Mutating a minibinder against a Marivivens chalcone isomerase domain-containing protein

Target sequence: MFRIFIALILIAGPAFARERVQIAGLADPVVIGEASLGVIGITAYDARLYTPNGAPFDWASPMALELDYKRGFSAQDLLRGTETEIRRIEGDTNDIPTVISLLSTCFYAVEDGDSYIAVGNSSDQIDLWRNGTQTCTVTYPDIRKRFLSIWLSDDSRFTSLSRKLRGL

Starting binder, 80 residues: DENEQKILYKFIKLADLGLGEKDIDLISKVVKLIKKTKDEKIAKEYENKLIKELKKNVPEKHYEEVEELIREIVKLAKKR

A model of the two together, with the target as the first chain:
């Protein structure tokens, strides 16, 4: 019976593995959670959390967060939003201006159809990718948790989205 | 659509004024109810009650801004 073989030859392409999401810098990425951020039926973005081989969420482990934007935001909107949420979660931590300065090179304007992926392979580094092009690498103590807590912590502004992303 | 973008920015502003996820959920539910309400007097009563409830969750210095943002959100949402 050659049904699978024909399908692989005709439509699956040359890789022969199951189709995998390609996330630069993350080994064997598998979606473990998905959610949409929106209000009154208006979606700002769809979000997905990936881990290597679909491992359960763990702050100590590699991960990637993908945001697929459905509405436009300027680079300033993205950076201001990031500072606002980090400051709300942490309080007035003295080095927030330094963290925001480091992140400031990462953000470009987005519109419907644009994506951002934040890849955290270690606790002290994140790499941001916009539409498949890397926009930054930020190396700073605990930056993976400090940045991704906006979406992935219990202190997230949208706790139901945070729980869905973490596979809870 | 341009009206949806304006609505999103107004929700961001409401969050910045101290309204949380439960407040945002309440706004969403009441706006949906208002849109289904044909009697404008009753719809306005829903809007006014919403504003009154939201004011309980912000400092008095923000009352006027919260009220204005909600009235604009309702106005823009009815155009969709």
């Amino acid at each position: 019976m050659f049904r699978i073989f024909i399908a692989l030859i005709l439509i699956a392409g040359p890789a022969f593995a199951r189709e995998r999401v390609q996330i630069a810098g993350l080994a064997d990425p598998v979606v473990i959670g998905e959610a949409s951020l929106g209000v009154i039926g208006i979606t700002a973005y769809d979000a997905r959390l990936y881990t290597p081989n679909g491992a359960p969420f763990d702050w100590a482990s590699p991960m990637a967060l993908e945001l697929d934007y459905k509405r436009g935001f300027s680079a300033q909107d993205l950076l201001r939003g990031t500072e606002t949420e980090i400051r709300r979660i942490e309080g007035d931590t003295n080095d927030i201006p330094t963290v925001i300065s480091l992140l400031s090179t990462c953000f470009y304007a987005v519109e419907d159809g644009d994506s951002y992926i934040a890849v955290g392979n270690s606790s002290d580094q994140i790499d941001l990718w916009r539409n498949g092009t890397q926009t930054c690498t930020v190396t700073y103590p605990d930056i993976r948790k400090r940045f991704l807590s906006i979406w992935l912590s219990d202190d997230s502004r949208f706790t139901s989205l945070s729980r869905k992303l973490r596979g809870l | 659509d341009e009206n949806e973008q304006k609505i999103l920015y107004k929700f961001i502003k409401l969050a910045d004024l101290g309204l949380g996820e439960k407040d945002i959920d309440l706004i969403s539910k009441v706006v949906k109810l208002i849109k289904k309400t044909k009697d404008e007097k009753i719809a306005k009563e829903y809007e006014n009650k919403l504003i009154k409830e939201l004011k309980k969750n912000v400092p008095e210095k923000h009352y006027e801004e919260v009220e204005e943002l909600i009235r604009e959100i309702v106005k823009l949402a009815k155009k969709r």

Every structure and outcome below is a computer prediction, and none is a laboratory measurement.

Mutant 1. Once Y9L and E21I are made, the predicted interaction with the target is severely undermined. In the starting design, binder Tyr9, on the first helix, lies against target Asp77 and hydrogen-bonds to it. Binder Glu21, on the second helix, rests on target Phe158 and hydrogen-bonds to the backbone of Thr159 and Ser160 and to the Thr159 side chain. Leucine and isoleucine cannot make these bonds, and the mutant finds no reliable placement on the target. Lost polar anchoring is a likely cause, though the two mutations cannot be separated.

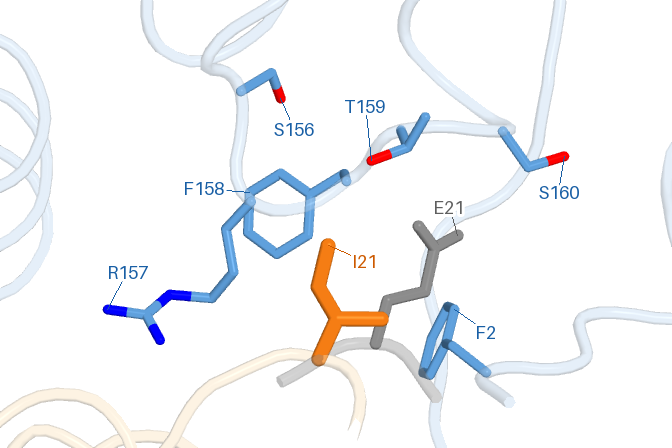
E21I near target Arg157, Phe158, Thr159 and Ser160, with the old side chain in gray, the new one in orange and target residues in blue. Only one of the repeated predictions is pictured each time, with dashes for its possible hydrogen bonds; the text counts only contacts that most of the models share.

Mutant 2. In the F11W variant, the modelled bond with the target is weaker than in the best design so far, which is still the starting design. Binder Phe11, on the first helix, covers target Val39 and Ile40, where a strand runs into a loop. Tryptophan keeps only Val39, and binder Ile7 loses Ile40 as well. The larger ring seems to fit this hydrophobic patch poorly and to disturb the packing beside it.

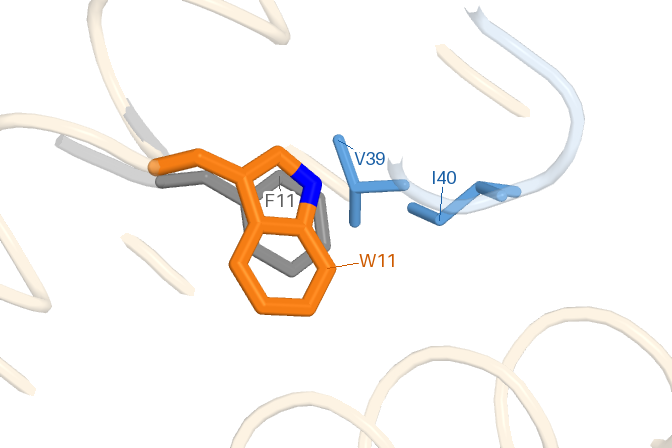
F11W beside target Val39 and Ile40.

Mutant 3. With F11N, the binder is predicted to underperform the best design so far by a wide margin. A small polar amide replaces the ring that covered target Val39 and Ile40, and the model no longer settles on a bound arrangement. Taken with the tryptophan result, this suggests that position 11 needs a nonpolar side chain close to phenylalanine in size and shape.

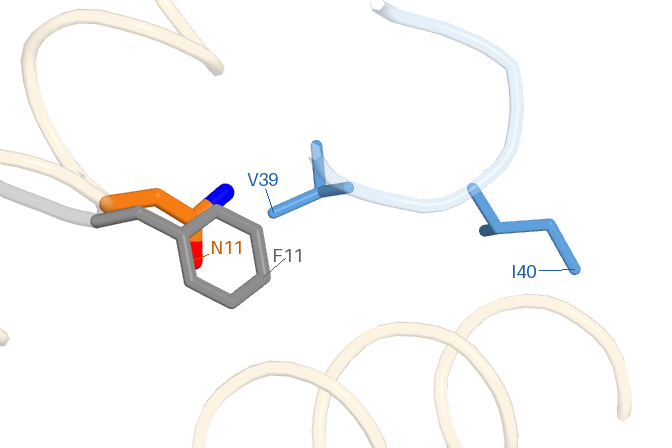
F11N with target Val39 and Ile40.

Mutant 4. Engineered into the best design so far, Q5R and V31F loosen predicted binding. On the first helix, binder Gln5 hydrogen-bonds to the backbone of target Gly72, whereas Arg5 forms a salt bridge with target Glu111. On the second helix, binder Val31 has no consistent partner, while Phe31 reaches target Ile40. Elsewhere, binder Ser28 stops packing against Ile40, and binder Ile24 leaves target Phe158. The new contacts apparently fail to repay those displaced, but either mutation could be responsible.

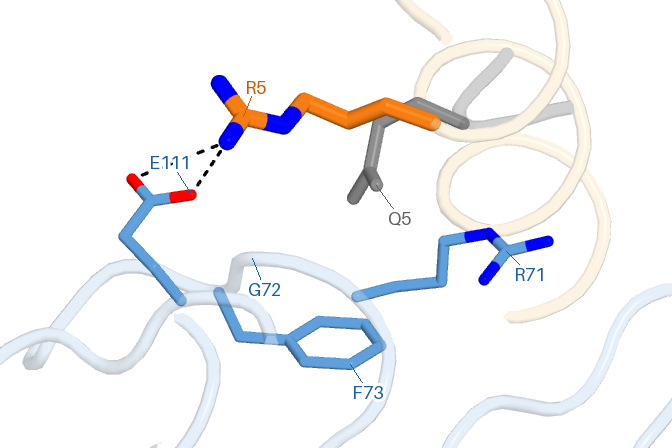
Q5R among target Arg71, Gly72, Phe73 and Glu111.

Mutant 5. For L8F, the prediction is a regression from the best design so far. Binder Leu8, on the first helix, sits against target Ile42 and Arg71. Phenylalanine meets target Val39, Ala44 and Phe73 instead. These hydrophobic partners look suitable for a ring, so the contacts alone do not explain the decline. Giving up Ile42 and Arg71 may cost more than the new packing returns.

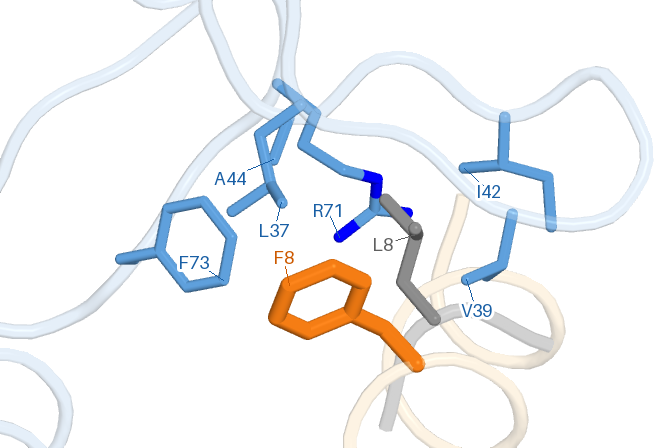
L8F surrounded by target Leu37, Val39, Ile42, Ala44, Arg71 and Phe73.

Mutant 6. Once S28N is made, the predicted interaction stays about the same as in the best design so far. Binder Ser28, on the second helix, touches target Ile40 and hydrogen-bonds to its backbone, and asparagine does both too. Either small polar side chain seems able to serve this exposed stretch of backbone. With no clear gain, Ser28 stays.

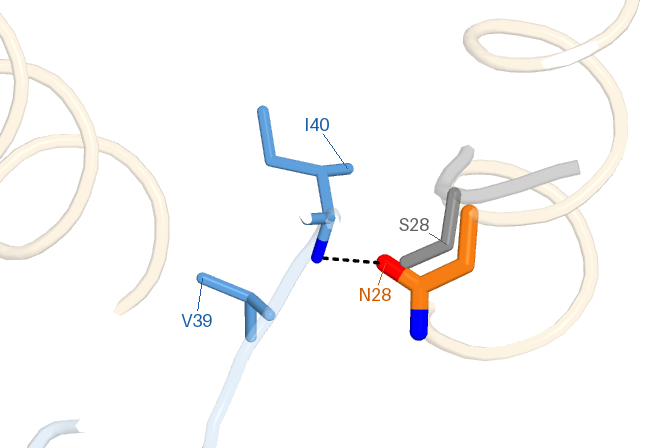
S28N next to target Val39 and Ile40.

Mutant 7. In the variant carrying A15L and R80L, the computed bond with the target is stronger than in the best design so far. Binder Ala15, on the first helix, touches target Arg157 and makes a backbone hydrogen bond with it. Leu15 keeps the packing without that bond. At the binder's C-terminus, Leu80 retains the contact with target Ile42 but lacks the hydrogen bond from Arg80 to the Ile40 backbone. Binder Ile24 also loses target Phe158.

The gain is not obvious from these contacts. Leucine may cover the aliphatic stem of Arg157 or the Ile42 side chain better, but neither mutation is tested alone. Both are carried forward.

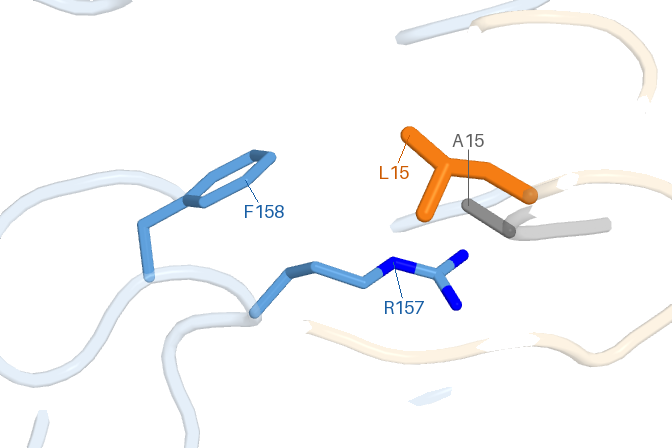
A15L beside target Arg157 and Phe158.

Mutant 8. With E4D, the binder is predicted to perform much like the best design so far. Binder Glu4, early in the first helix, lies against target Ile42 and forms a salt bridge with Arg71. The shorter aspartate keeps both and also packs against Arg71. Binder Ser28 and Val31 lose their hold on target Ile40, at no evident net cost. The retained charge pair may explain the tolerance, and Glu4 stays in place.

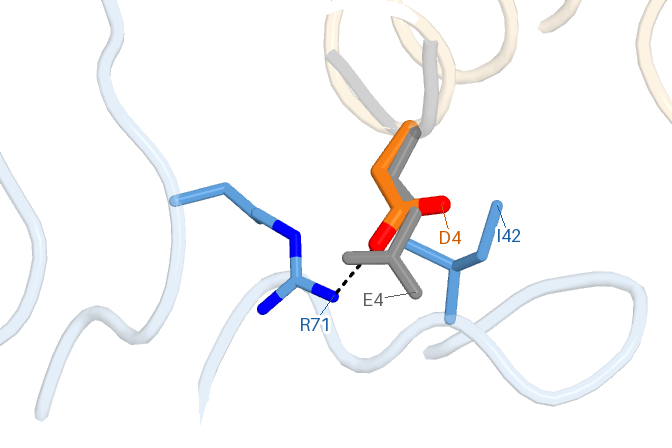
E4D with target Ile42 and Arg71.

Mutant 9. Introduced into the best design so far, the E4N mutation loosens predicted binding. Asparagine touches target Ile42 and Arg71 as aspartate does, but it is neutral and cannot form the salt bridge that binder Glu4 makes. Since asparagine and aspartate are nearly the same size, the comparison suggests that the charge contributes when the side chain reaches only these residues.

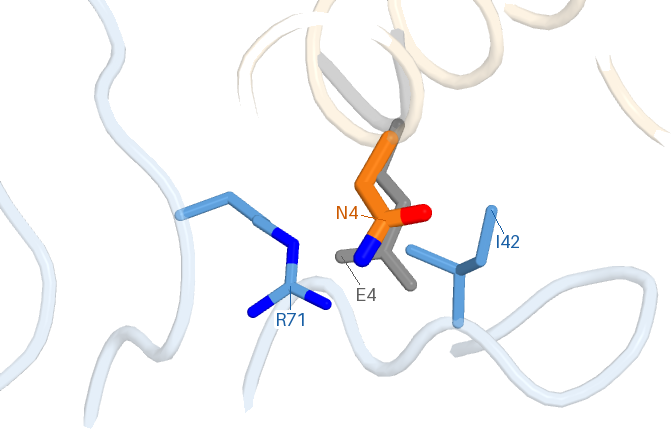
E4N near target Ile42 and Arg71.

Mutant 10. For E4I, the modelled result is a step back from the best design so far. Isoleucine at binder position 4 rests against target Ile42 and Arg71, again without the salt bridge. Hydrophobic contact confined to these same neighbours appears too little to make up for the lost charge pair.

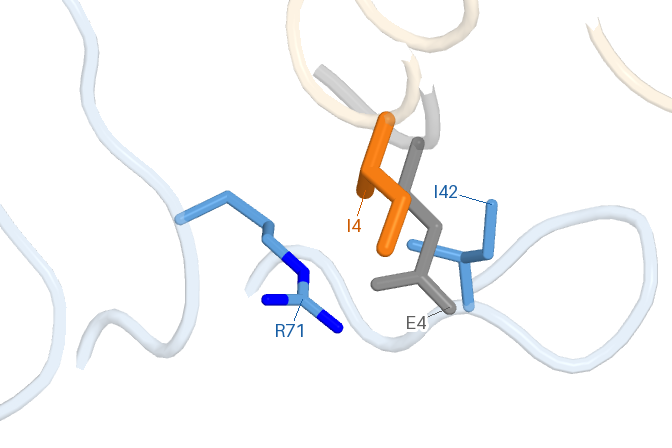
E4I next to target Ile42 and Arg71.

Mutant 11. Once I7V, D16P and L19Q are made, the predicted interaction is greatly weakened. Binder Val7 still meets target Ile40 and Ile42, as Ile7 does. Pro16 sits against target Thr84, which Asp16 only grazes. In the binder loop after the first helix, Gln19 keeps the backbone hydrogen bond that Leu19 makes with target Arg157. These contacts do not explain so large a drop. Proline lacks the backbone NH that a helix uses and may distort this one, while the other mutations remove hydrophobic bulk, but no single cause is isolated.

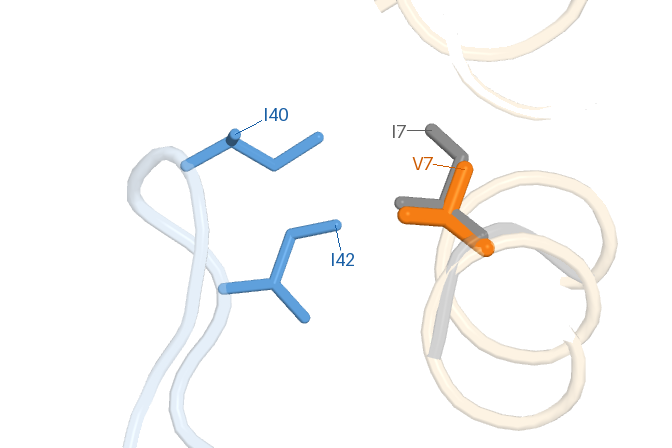
I7V beside target Ile40 and Ile42.

Mutant 12. In the variant with Q5L, L8Y and F11Y, the expected bond with the target is far weaker than in the best design so far. All three lie along one face of the binder's first helix, where Gln5 bonds to the backbone of target Gly72, Leu8 meets Ile42 and Arg71, and Phe11 covers Val39 and Ile40. The mutant cannot be placed on the target with confidence. Leucine removes a hydrogen-bonding group, and the tyrosines bring hydroxyls to largely nonpolar surfaces. Any of these changes could contribute.

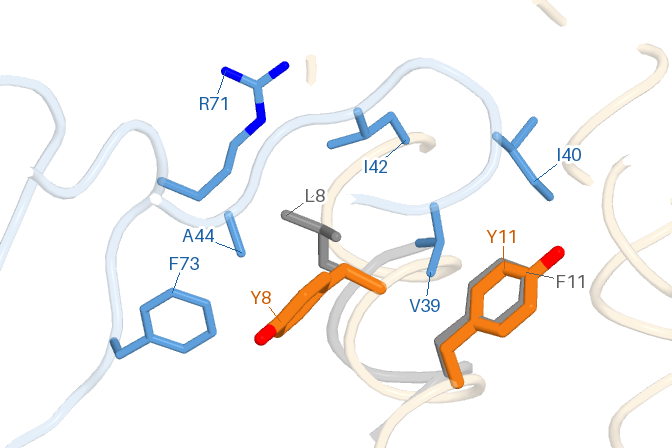
L8Y and F11Y with target Val39, Ile40, Ile42, Ala44, Arg71 and Phe73.

Mutant 13. With E4F, the binder is predicted to outperform the best design so far. Binder Phe4 gives up the salt bridge of Glu4 but spans target Val39, Ile42, Ala44 and Arg71, and the binder shifts on the target. Binder Asp1 now forms a salt bridge with Arg71 and a hydrogen bond to the Gly72 backbone. Binder Ile7 and Leu8 release Ile42, and Leu8 also leaves Arg71.

Unlike asparagine or isoleucine, the ring reaches the strand residues Val39 and Ala44, which plausibly outweighs the loss of its charge. Phe8 reached them too without benefit, so it seems to matter which position supplies the ring. E4F is carried forward.

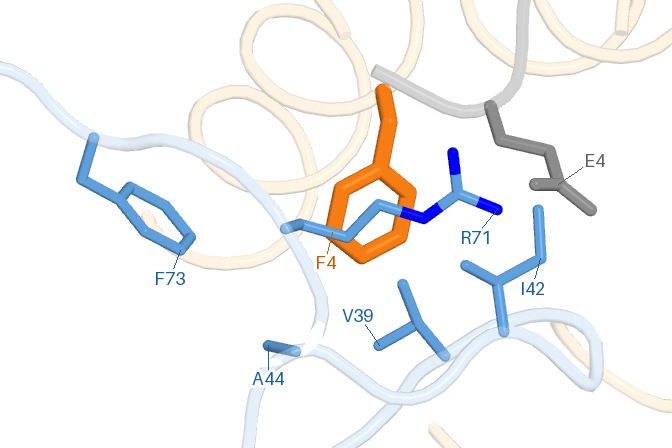
E4F among target Val39, Ile42, Ala44, Arg71 and Phe73.

Mutant 14. Built into the best design so far, D1L, L15Q and E21Y loosen predicted binding. Binder Leu1 loses the bonds of Asp1 to target Arg71 and Gly72 and only brushes Asp77. Gln15 keeps target Arg157 but not Phe158, which Leu15 also touches in this arrangement. Tyr21 makes no lasting contact, so the hydrogen bonds from Glu21 to target Thr159 and Ser160 disappear. The decline cannot be assigned to one mutation, although this is the second losing mutant to remove Glu21.

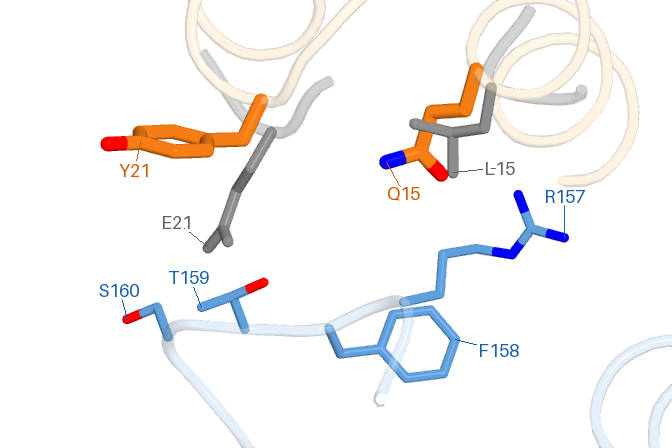
E21Y and L15Q near target Arg157, Phe158, Thr159 and Ser160.

Mutant 15. For D1S, L15M and L80P, the prediction is an improvement on the best design so far. Binder Ser1 only skims target Arg71, so the salt bridge of Asp1 is evidently dispensable in this combination. Pro80 stays clear of the target, which Leu80 by now scarcely reaches. Met15 keeps both target Arg157 and Phe158. Nearby, binder Ile12 gains Phe158, and Glu21 adds a hydrogen bond to the Ser160 side chain. Flexible methionine may let this region settle more closely, though the credit belongs to the set. All three mutations are carried forward.

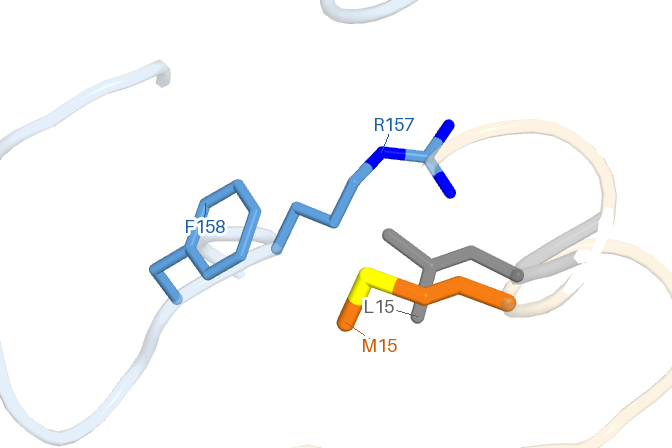
L15M beside target Arg157 and Phe158.

Mutant 16. Once D25K and S28A are made, the predicted interaction is sharply undermined. On the binder's second helix, neither Asp25 nor Lys25 holds a regular contact with the target. Ala28 lacks the hydroxyl with which Ser28 bonds to the backbone of target Ile40, and it hardly reaches that residue. Binder Lys32 loses Ile40 too. Since asparagine keeps the bond and is tolerated, its loss is a plausible cause, but the charge reversal at position 25 may also matter.

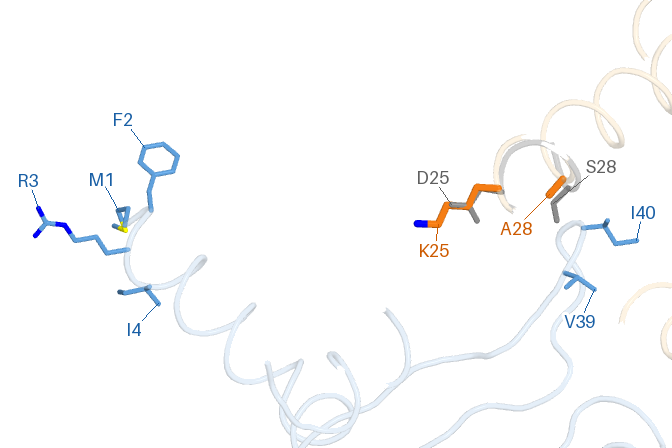
S28A and D25K with target Met1, Phe2, Arg3, Ile4, Val39 and Ile40.

The best design overall is mutant 15, which differs from the start by D1S, E4F, A15M and R80P. It is predicted to bind far better than the starting design, with a confidently modelled interface.

Final sequence: SENFQKILYKFIKLMDLGLGEKDIDLISKVVKLIKKTKDEKIAKEYENKLIKELKKNVPEKHYEEVEELIREIVKLAKKP

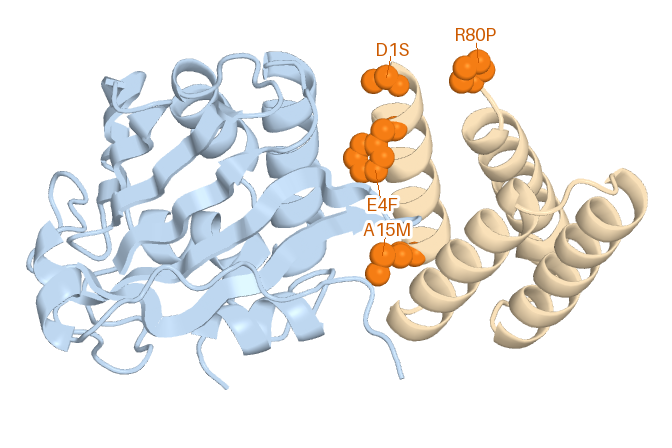
The final complex, with the target in pale blue, the binder in pale orange and side chains that differ from the start as orange spheres.

Against this target, the predictions favor hydrophobic coverage of two patches. At the first, binder Phe4 spans target Val39, Ile42, Ala44 and Arg71, Leu8 meets Val39 and Phe73, and Phe11 covers Val39 and Ile40. Binder Ile7, Val31 and Lys32 also lie against Ile40. Position 4 does best with phenylalanine, followed by an acidic residue. At the second patch, binder Ile12 and Met15 rest against target Arg157 and Phe158, and the improved designs carry leucine or methionine at position 15. Binder Asp16 adds a salt bridge to Arg157.

Around these patches, the predictions favor polar side chains that bond to the target's backbone: binder Gln5 to Gly72, serine or asparagine at position 28 to Ile40, and Glu21 to Thr159 and Ser160. The binder's terminal residues appear to need little contact with the target.

The predictions disfavor asparagine or isoleucine at position 4, phenylalanine at 8, and tryptophan or asparagine at 11. With less certainty, because these changes come only in combinations, they also argue against proline at 16, tyrosine at 8 or 11, replacing Gln5 or Glu21, and removing the hydrogen-bonding group at 28.